# Mutations in a minibinder against UlaE

The target was L-ribulose-5-phosphate 3-epimerase UlaE.

Target sequence: MTESTSSAAPDSGRPGTGFDLGYGTNGFANHRLFDALAVIADLGYTGVALTLDHAHLDPFAADVREQTDRVAARLAELGLRVVVETGARYLLDPTRKHHPTLVCDDQAPRIDFLTRALRVAADLGADCVSCWSGVDEDDSGAEVTWRRLRAGLEPVLAEADRLGVPLGLEPEPGHVIERLDQALALRADLGEPDSLRLTLDVGHCVAVEPVDAAECVRRAGDLLVNVQLDDMMPGVHEHLEFGEGRLDLAATLAALHEVGYRGLAAVELPRHSHAAPAVARRSLAALRAALPDGRRGGSAPPAGVSSARPAGVSSARPAAVPPLSTGPSVVASARSSATAPADSASHQTTHRRSSGGSR

Starting binder sequence: PDEAFAADDTPAQRMRRGVFAHLDDDDGPDYSDPDDPAVPKDPEGRRLLHDVLREILERAEADGGQSPRIRARIEAGMAALAS

A model of the two together, with the target as the first chain:
Amino acid sequence: MTESTSSAAPDSGRPGTGFDLGYGTNGFANHRLFDALAVIADLGYTGVALTLDHAHLDPFAADVREQTDRVAARLAELGLRVVVETGARYLLDPTRKHHPTLVCDDQAPRIDFLTRALRVAADLGADCVSCWSGVDEDDSGAEVTWRRLRAGLEPVLAEADRLGVPLGLEPEPGHVIERLDQALALRADLGEPDSLRLTLDVGHCVAVEPVDAAECVRRAGDLLVNVQLDDMMPGVHEHLEFGEGRLDLAATLAALHEVGYRGLAAVELPRHSHAAPAVARRSLAALRAALPDGRRGGSAPPAGVSSARPAGVSSARPAAVPPLSTGPSVVASARSSATAPADSASHQTTHRRSSGGSR
Amino acid sequence: PDEAFAADDTPAQRMRRGVFAHLDDDDGPDYSDPDDPAVPKDPEGRRLLHDVLREILERAEADGGQSPRIRARIEAGMAALAS
Repeated sequence: MTESTSSAAPDSGRPGTGFDLGYGTNGFANHRLFDALAVIADLGYTGVALTLDHAHLDPFAADVREQTDRVAARLAELGLRVVVETGARYLLDPTRKHHPTLVCDDQAPRIDFLTRALRVAADLGADCVSCWSGVDEDDSGAEVTWRRLRAGLEPVLAEADRLGVPLGLEPEPGHVIERLDQALALRADLGEPDSLRLTLDVGHCVAVEPVDAAECVRRAGDLLVNVQLDDMMPGVHEHLEFGEGRLDLAATLAALHEVGYRGLAAVELPRHSHAAPAVARRSLAALRAALPDGRRGGSAPPAGVSSARPAGVSSARPAAVPPLSTGPSVVASARSSATAPADSASHQTTHRRSSGGSR
Repeated sequence: PDEAFAADDTPAQRMRRGVFAHLDDDDGPDYSDPDDPAVPKDPEGRRLLHDVLREILERAEADGGQSPRIRARIEAGMAALAS
């Protein structure tokens, strides 16, 4: 039809590695969601890990479909791909962090939440829904919790299959599924369903894995649908800025390139929301410095790939290329006016006291 | 997976995983507060928690150290549980 492309001068920030760099919205907890998305995009990230929660995109809201449509339009406007995260702390129980889980006796609320998350992810065009197993809170033991986990995942995976949205199972320090080998064993036990893939947090690899994060990436291989980026000390589950822990970031990013990962690798720093824009800027600088070639377009693959879609695609591909995968990335239409929702006045939560006092 | 998971399925290991899961949480358990729901009231549970916290510190020292914030929380818990 007509010239519809806006050719505003693009800026640097596209990775040359075939995967996108992003930032987790749980590290922007003090921002309205649309403001967080704008800051992330303006810094040069090309994707977001969107945590479903009460403030940003509430999966239990009566108007969740309308909210999801507005978020999808904003993501398309900003050229951001998305993954859906399900680690909100008190979304299902206002007094118990991350409760209940798939390993709890009453797992039904978690199943309901994950199936709602899958529907939101489908409407967003997200790469996956990321989740984890849960902690054995009631001391039920490995056999019982494994059985509950298998049983609880079956309806979630059925919904994932129906929607064409994979589930990224994340090994999480302290959980029933704490290590990559356990996640792989669970997948094998379930018959290796195509909809059950992996989320890998590279900091968690430093904290709990017997091999380094780059080797964890290689072992996860084609099963990776989501990568979370942060630093961490061995034996300590604390998300740190790059350089503050023991992660070999350069080797890890090189391993992602080596295995052909083309998804989102998003920074996850949920305790840094008090300084989110500055932290996100530093994180991107560290990531760019650690990328395999250090430059845009450096060591390109063999010729046939020079016209690969850049990260952050915001328009439909030319009709001359046959589609190879599902997932039209974005709808570059409606800029539905993002009427600001109700002002959330100062939400000054009482800062929890440091527990350094002796008793 | 059965034998490997059975070896990981002791009361101490389950408690360790619970503690480990919450170390990155600003509002997680306060192990120095005897009224915190995560602190056992019986003497045997309190000794087990103390030993789990000690093992976490020993492991972190062998692996290059613990963040000062996490160390302070663990040390305060151990001191309270030892009394």

All structures and outcomes described here were computed predictions, unverified by measurement.

## Round 1: D9I

D9I, in a binder loop, decreased predicted affinity relative to the starting design, which remained the template. D9 had rested against target G141 and A142 and hydrogen-bonded to the A142 backbone. An isoleucine side chain cannot form that bond, but the mutant could not be placed reliably on the target, so this explanation was tentative.

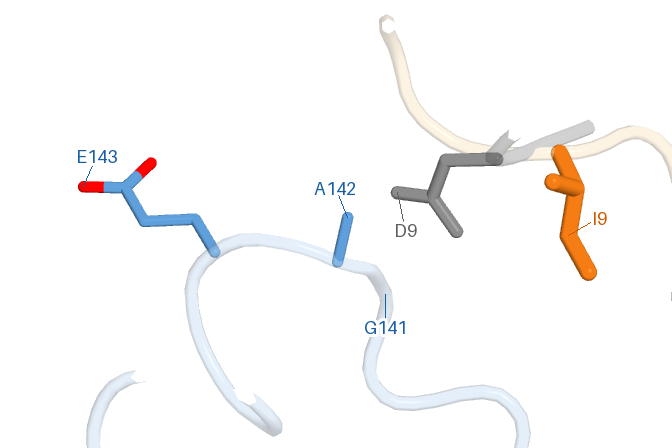
D9I beside target G141, A142 and E143, with the old side chain in gray, the new one in orange and target residues in blue. Only one of the repeated predictions is pictured each time, with dashes for its possible hydrogen bonds; only those that persist from model to model count as bonds in the text.

## Round 2: G18R

Predicted affinity increased greatly with G18R, in the binder's second helix. Glycine had only grazed target V135 and G174. Arginine lay along target loop residues V135, D136, E137 and D139 and formed a salt bridge with D139, suggesting that a long, positive side chain suited this acidic patch.

The binder also shifted: its A21 met target V135 and its H22 hydrogen-bonded to target E137, while its D27 lost packing against target Y90. The mutant became the template.

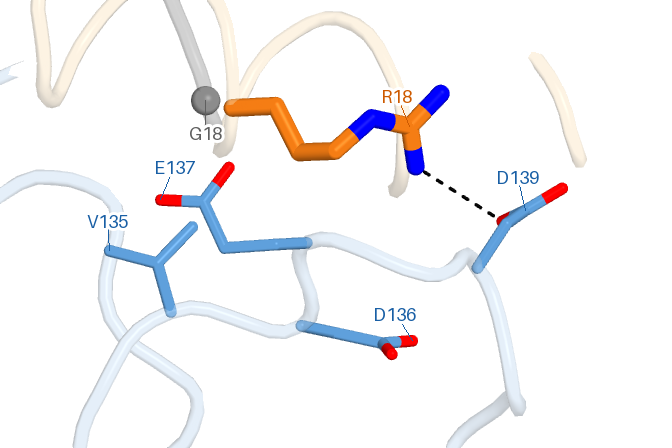
G18R with target V135, D136, E137 and D139.

## Round 3: R18K

At the same helical position, R18K decreased predicted affinity. Lysine kept the salt bridge to target D139 but packed only against E137, and a contact gained between binder I70 and target V236 did not compensate. Positive charge alone seemed insufficient, perhaps because arginine's broad, flat guanidinium group covered more of the loop. The template kept R18.

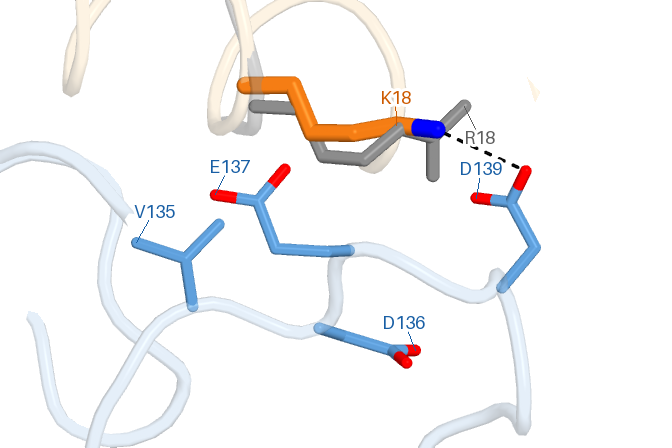
R18K next to target V135, D136, E137 and D139.

## Round 4: F20Y

F20Y, also in the second helix, lowered predicted affinity and was set aside. Phenylalanine had nestled among target P173, V208, G235, V236 and H237. Tyrosine hydrogen-bonded to the backbone of G235 and V236, but the pose shifted and packing against V236 was lost. In this largely nonpolar pocket, fitting a hydroxyl and stripping away its water may have cost more than the bonds returned.

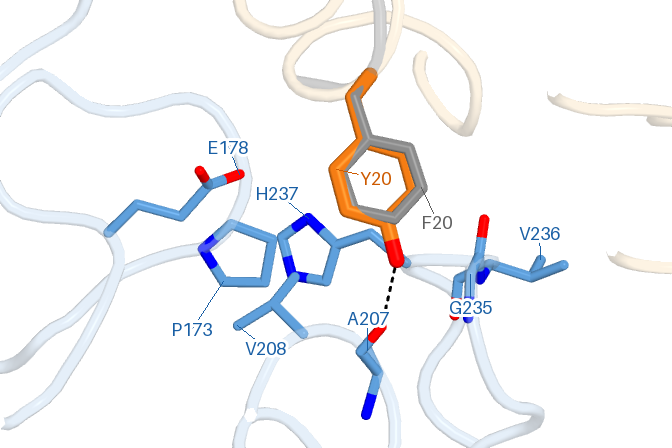
F20Y among target P173, V208, G235, V236 and H237.

## Round 5: G64Y

With G64Y, in the loop after the binder's third helix, predicted affinity fell. Glycine had lightly brushed target M233 and R246. Tyrosine instead leaned on target V236, while the binder moved and its D63 lost packing against target P234. The ring was probably too bulky for the original arrangement. The template was unchanged.

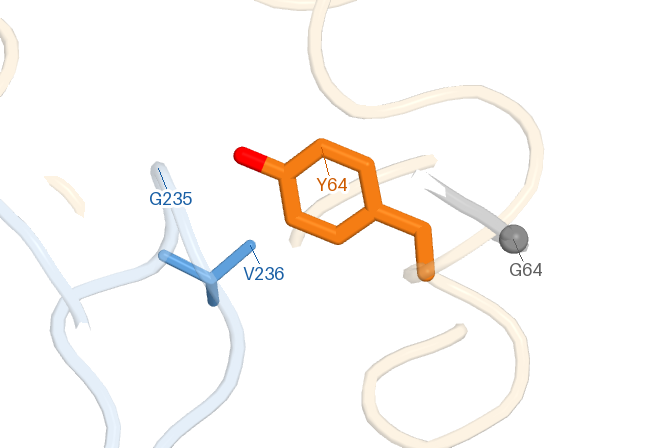
G64Y near target G235 and V236, with the old binder superimposed on the new pose.

## Round 6: A21T

The second-helix mutation A21T decreased predicted affinity, so alanine stayed. Its methyl group had fitted against target V135 and G174, whereas threonine kept only V135. The pose changed, and binder F5 lost contact with target A185. A branched, polar side chain may have been a poor fit so close to the target backbone, and threonine is also less favorable in helices.

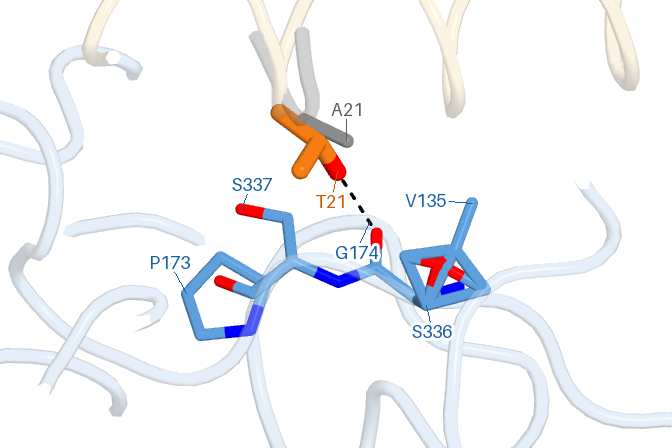
A21T near target V135, P173 and G174, with the old binder overlaid on the new pose.

## Round 7: D9F

The loop mutation D9F brought a large decrease in predicted affinity and was dropped. Phenylalanine still touched target A142 but lost both the bond to its backbone and the contact with G141. As the binder shifted, its D8 lost a salt bridge to target R179 and its R18 stopped packing against target D139.

New interactions of binder R17 with target H175 and E178, and of binder D27 with target R89, did not offset the losses. Together with D9I, this suggested that position 9 needed a small hydrogen-bond acceptor more than hydrophobic bulk.

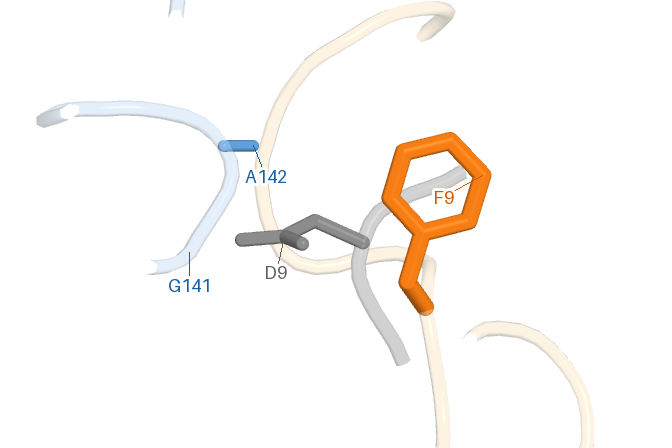
D9F alongside target G141 and A142.

## Round 8: D2P

D2P, in the binder's N-terminal loop, increased predicted affinity. Aspartate had made no lasting contact, whereas proline settled against target W146 and A185, a helical surface that plausibly suited its nonpolar ring. Binder P1 also gained contacts with target A142 and E143, and binder A4 with target D181, although binder F5 lost target A185. D2P joined G18R in the template.

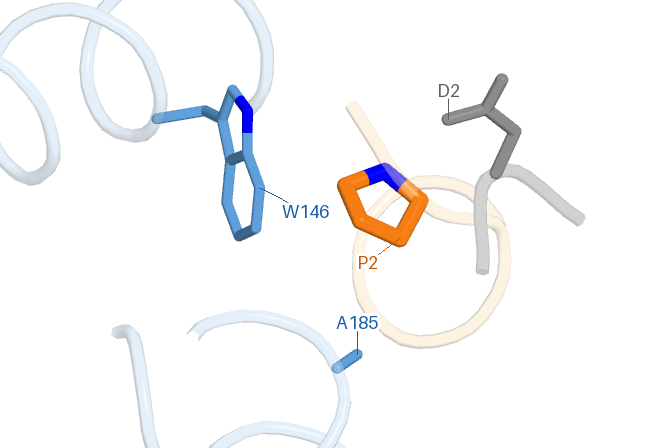
D2P with target W146 and A185.

## Round 9: D63N

Predicted affinity rose with D63N, in the binder's third helix, and the mutation entered the template. Both residues packed against target P234, but a hydrogen bond from the binder backbone to target R246 disappeared. Farther away, binder P2 gained target D189 and binder P1 lost target A142. Removing a negative charge may have helped, though the contacts did not clearly explain the increase.

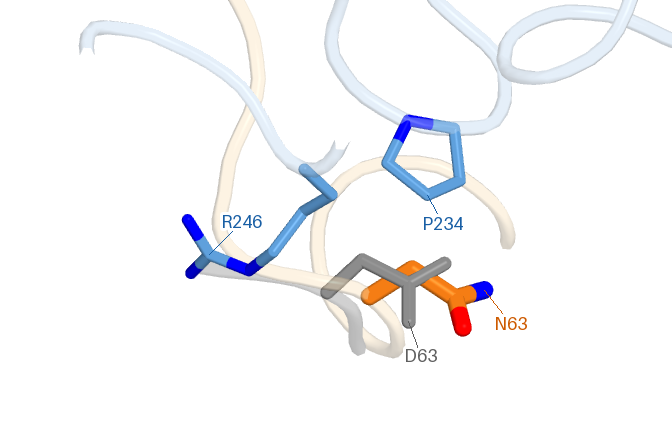
D63N beside target P234 and R246.

## Round 10: G64D

In the adjoining loop, G64D decreased predicted affinity. Unlike glycine, aspartate formed a salt bridge with target R246, and the backbone of binder N63 also bonded to that arginine. These gains did not account for a decrease. Since tyrosine had also fared worse here, the loop may have depended on glycine's small size or backbone freedom. G64 was retained.

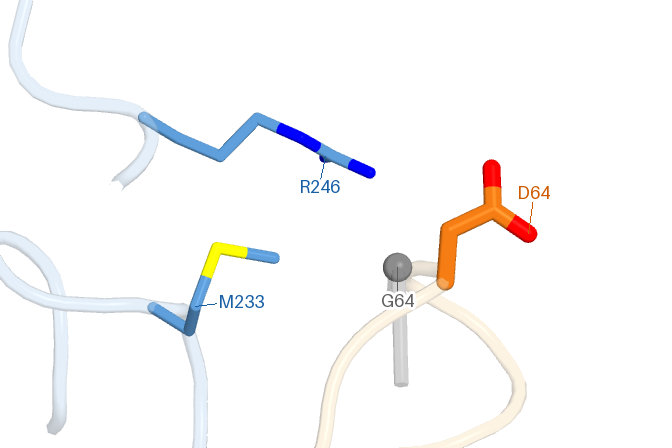
G64D near target M233 and R246.

## Round 11: D26I

D26I, in the loop after the second helix, left predicted affinity about the same and was not adopted. Aspartate had formed a salt bridge with target R271, and had touched target R352 and bonded to its backbone. Isoleucine met target R359 instead, in a shifted pose where binder P2 lost target D189. The aspartate's polar contacts thus appeared replaceable.

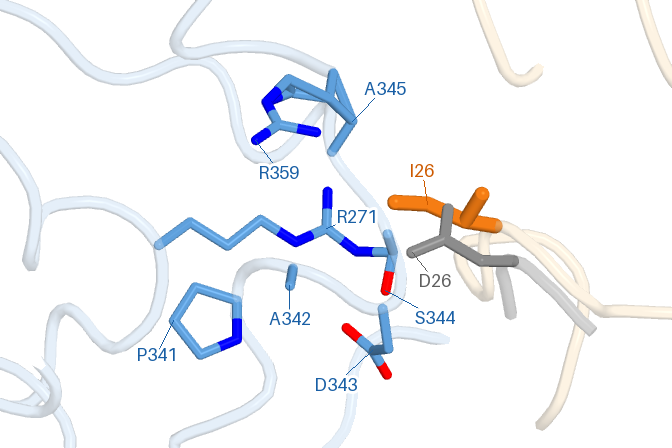
D26I with target R271, R359 and the stretch from P341 to A345.

## Round 12: G28A

Predicted affinity held roughly steady with G28A, in the same loop. Glycine had scarcely reached target R352, and alanine found no stable partner, consistent with a peripheral position. Elsewhere, binder P1 and D24 gained target A142 and H237, respectively, while binder P2 lost target D189. The template kept glycine.

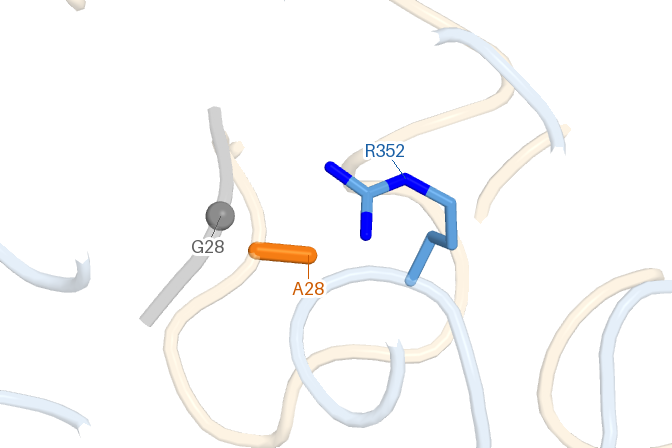
G28A shown with target R352.

## Round 13: R18Q

R18Q, in the second helix, reduced predicted affinity. Glutamine touched target V135 and hydrogen-bonded to D139 and the D136 backbone, but lacked arginine's salt bridge and wider packing. Contacts near the binder's N-terminus also rearranged, including loss of the bond from its D8 to target Q182. Read alongside R18K, this implied that both charge and shape mattered. Arginine stayed.

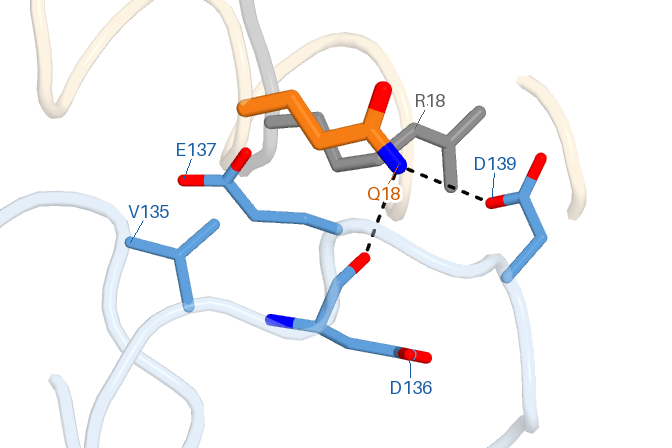
R18Q beside target V135, D136, E137 and D139.

## Round 14: D24G

The loop mutation D24G made no appreciable difference to predicted affinity and was not carried forward. Aspartate had formed a salt bridge with target R271 and bonded through its backbone to R271 and R352, but it also sat near the negative target E238. Glycine's backbone bonded to target S354 instead, and binder P2 lost target D189. Lost attraction and relieved repulsion may have roughly cancelled.

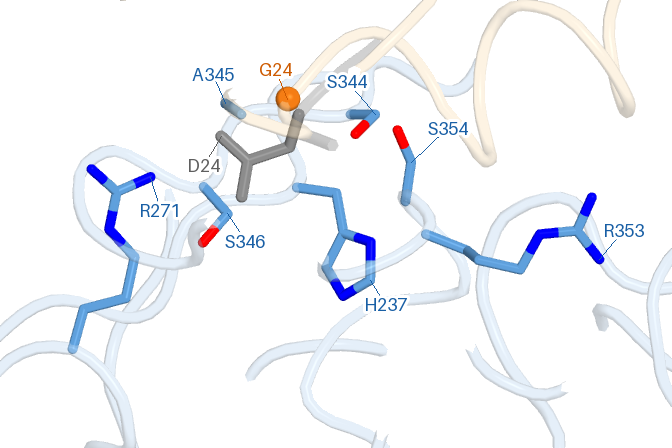
D24G with target H237, R271, R353 and S354.

## Round 15: D26N

A decrease in predicted affinity followed D26N, in the same loop. Asparagine replaced the salt bridge to target R271 with a hydrogen bond and lost the contacts with target R352 as the pose moved. Isoleucine had given up the same interactions without penalty, so their loss alone did not explain this result. D26 remained in the template.

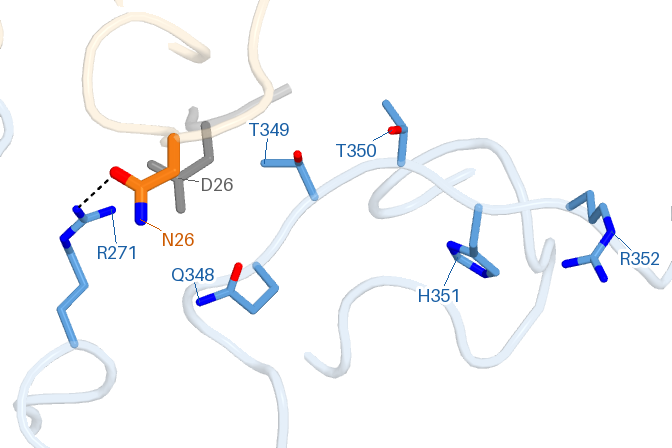
D26N near target R271, H351 and R352.

## Round 16: S67L

S67L, in the loop before the binder's fourth helix, decreased predicted affinity and was not kept. Serine had hydrogen-bonded to target E238. Leucine traded that bond for nonpolar contacts with target M233, V236 and L240, while the binder shifted and its H22 lost packing against target E137. The added hydrophobic contact apparently did not repay the lost bond and the displacement.

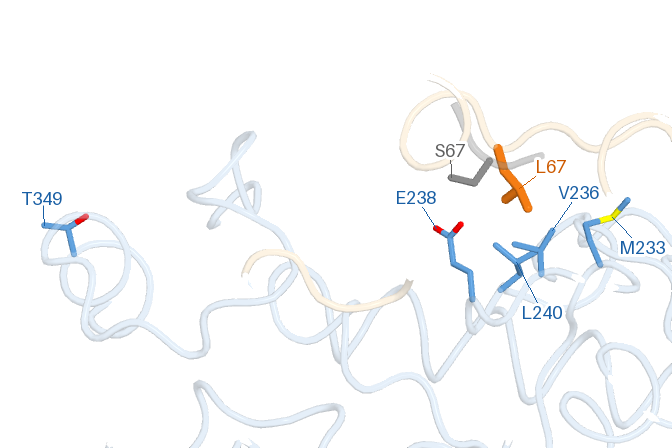
S67L among target M233, V236, E238 and L240.

## The final design: D2P, G18R and D63N

The best design overall was the template from round 9, with predicted affinity far above that of the starting binder.

Final sequence: PPEAFAADDTPAQRMRRRVFAHLDDDDGPDYSDPDDPAVPKDPEGRRLLHDVLREILERAEANGGQSPRIRARIEAGMAALAS

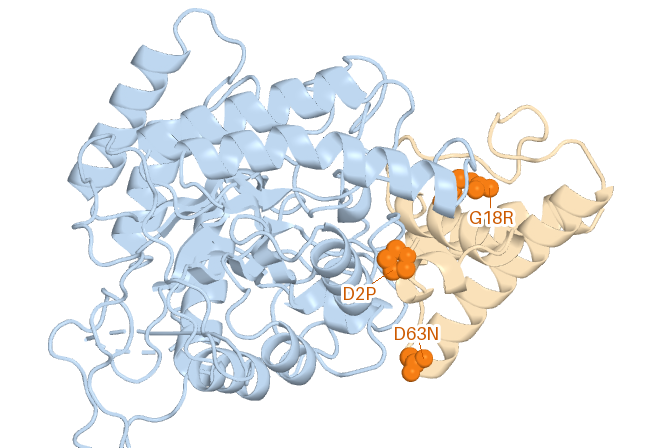
The final complex, with the target in pale blue, the binder in pale orange and the side chains changed by D2P, G18R and D63N as orange spheres.

## What UlaE wanted from a binder

The predictions most strongly favored arginine at binder position 18, combining positive charge with broad packing along the target loop from V135 to D139. They also favored proline at 2 against target W146 and A185, and, for less clear reasons, asparagine over aspartate at 63.

The modelled interface further rested on phenylalanine at binder position 20 in the pocket around target P173 and V208, a small alanine at 21, and short hydrogen-bonding side chains at 9 and 67: aspartate for the target A142 backbone and serine for target E238. Binder F5 packed against target W146, and binder D8, R14 and R16 formed salt bridges, but none of these was varied.

The predictions argued against hydrophobic bulk at binder positions 9 and 67, added hydroxyls at 20 and 21, lysine or glutamine at 18, and replacing glycine at 64. Positions 24, 26 and 28 tolerated some changes without benefit, although asparagine at 26 was disfavored. A new hydrogen bond, salt bridge or nonpolar contact was not by itself enough to increase predicted affinity.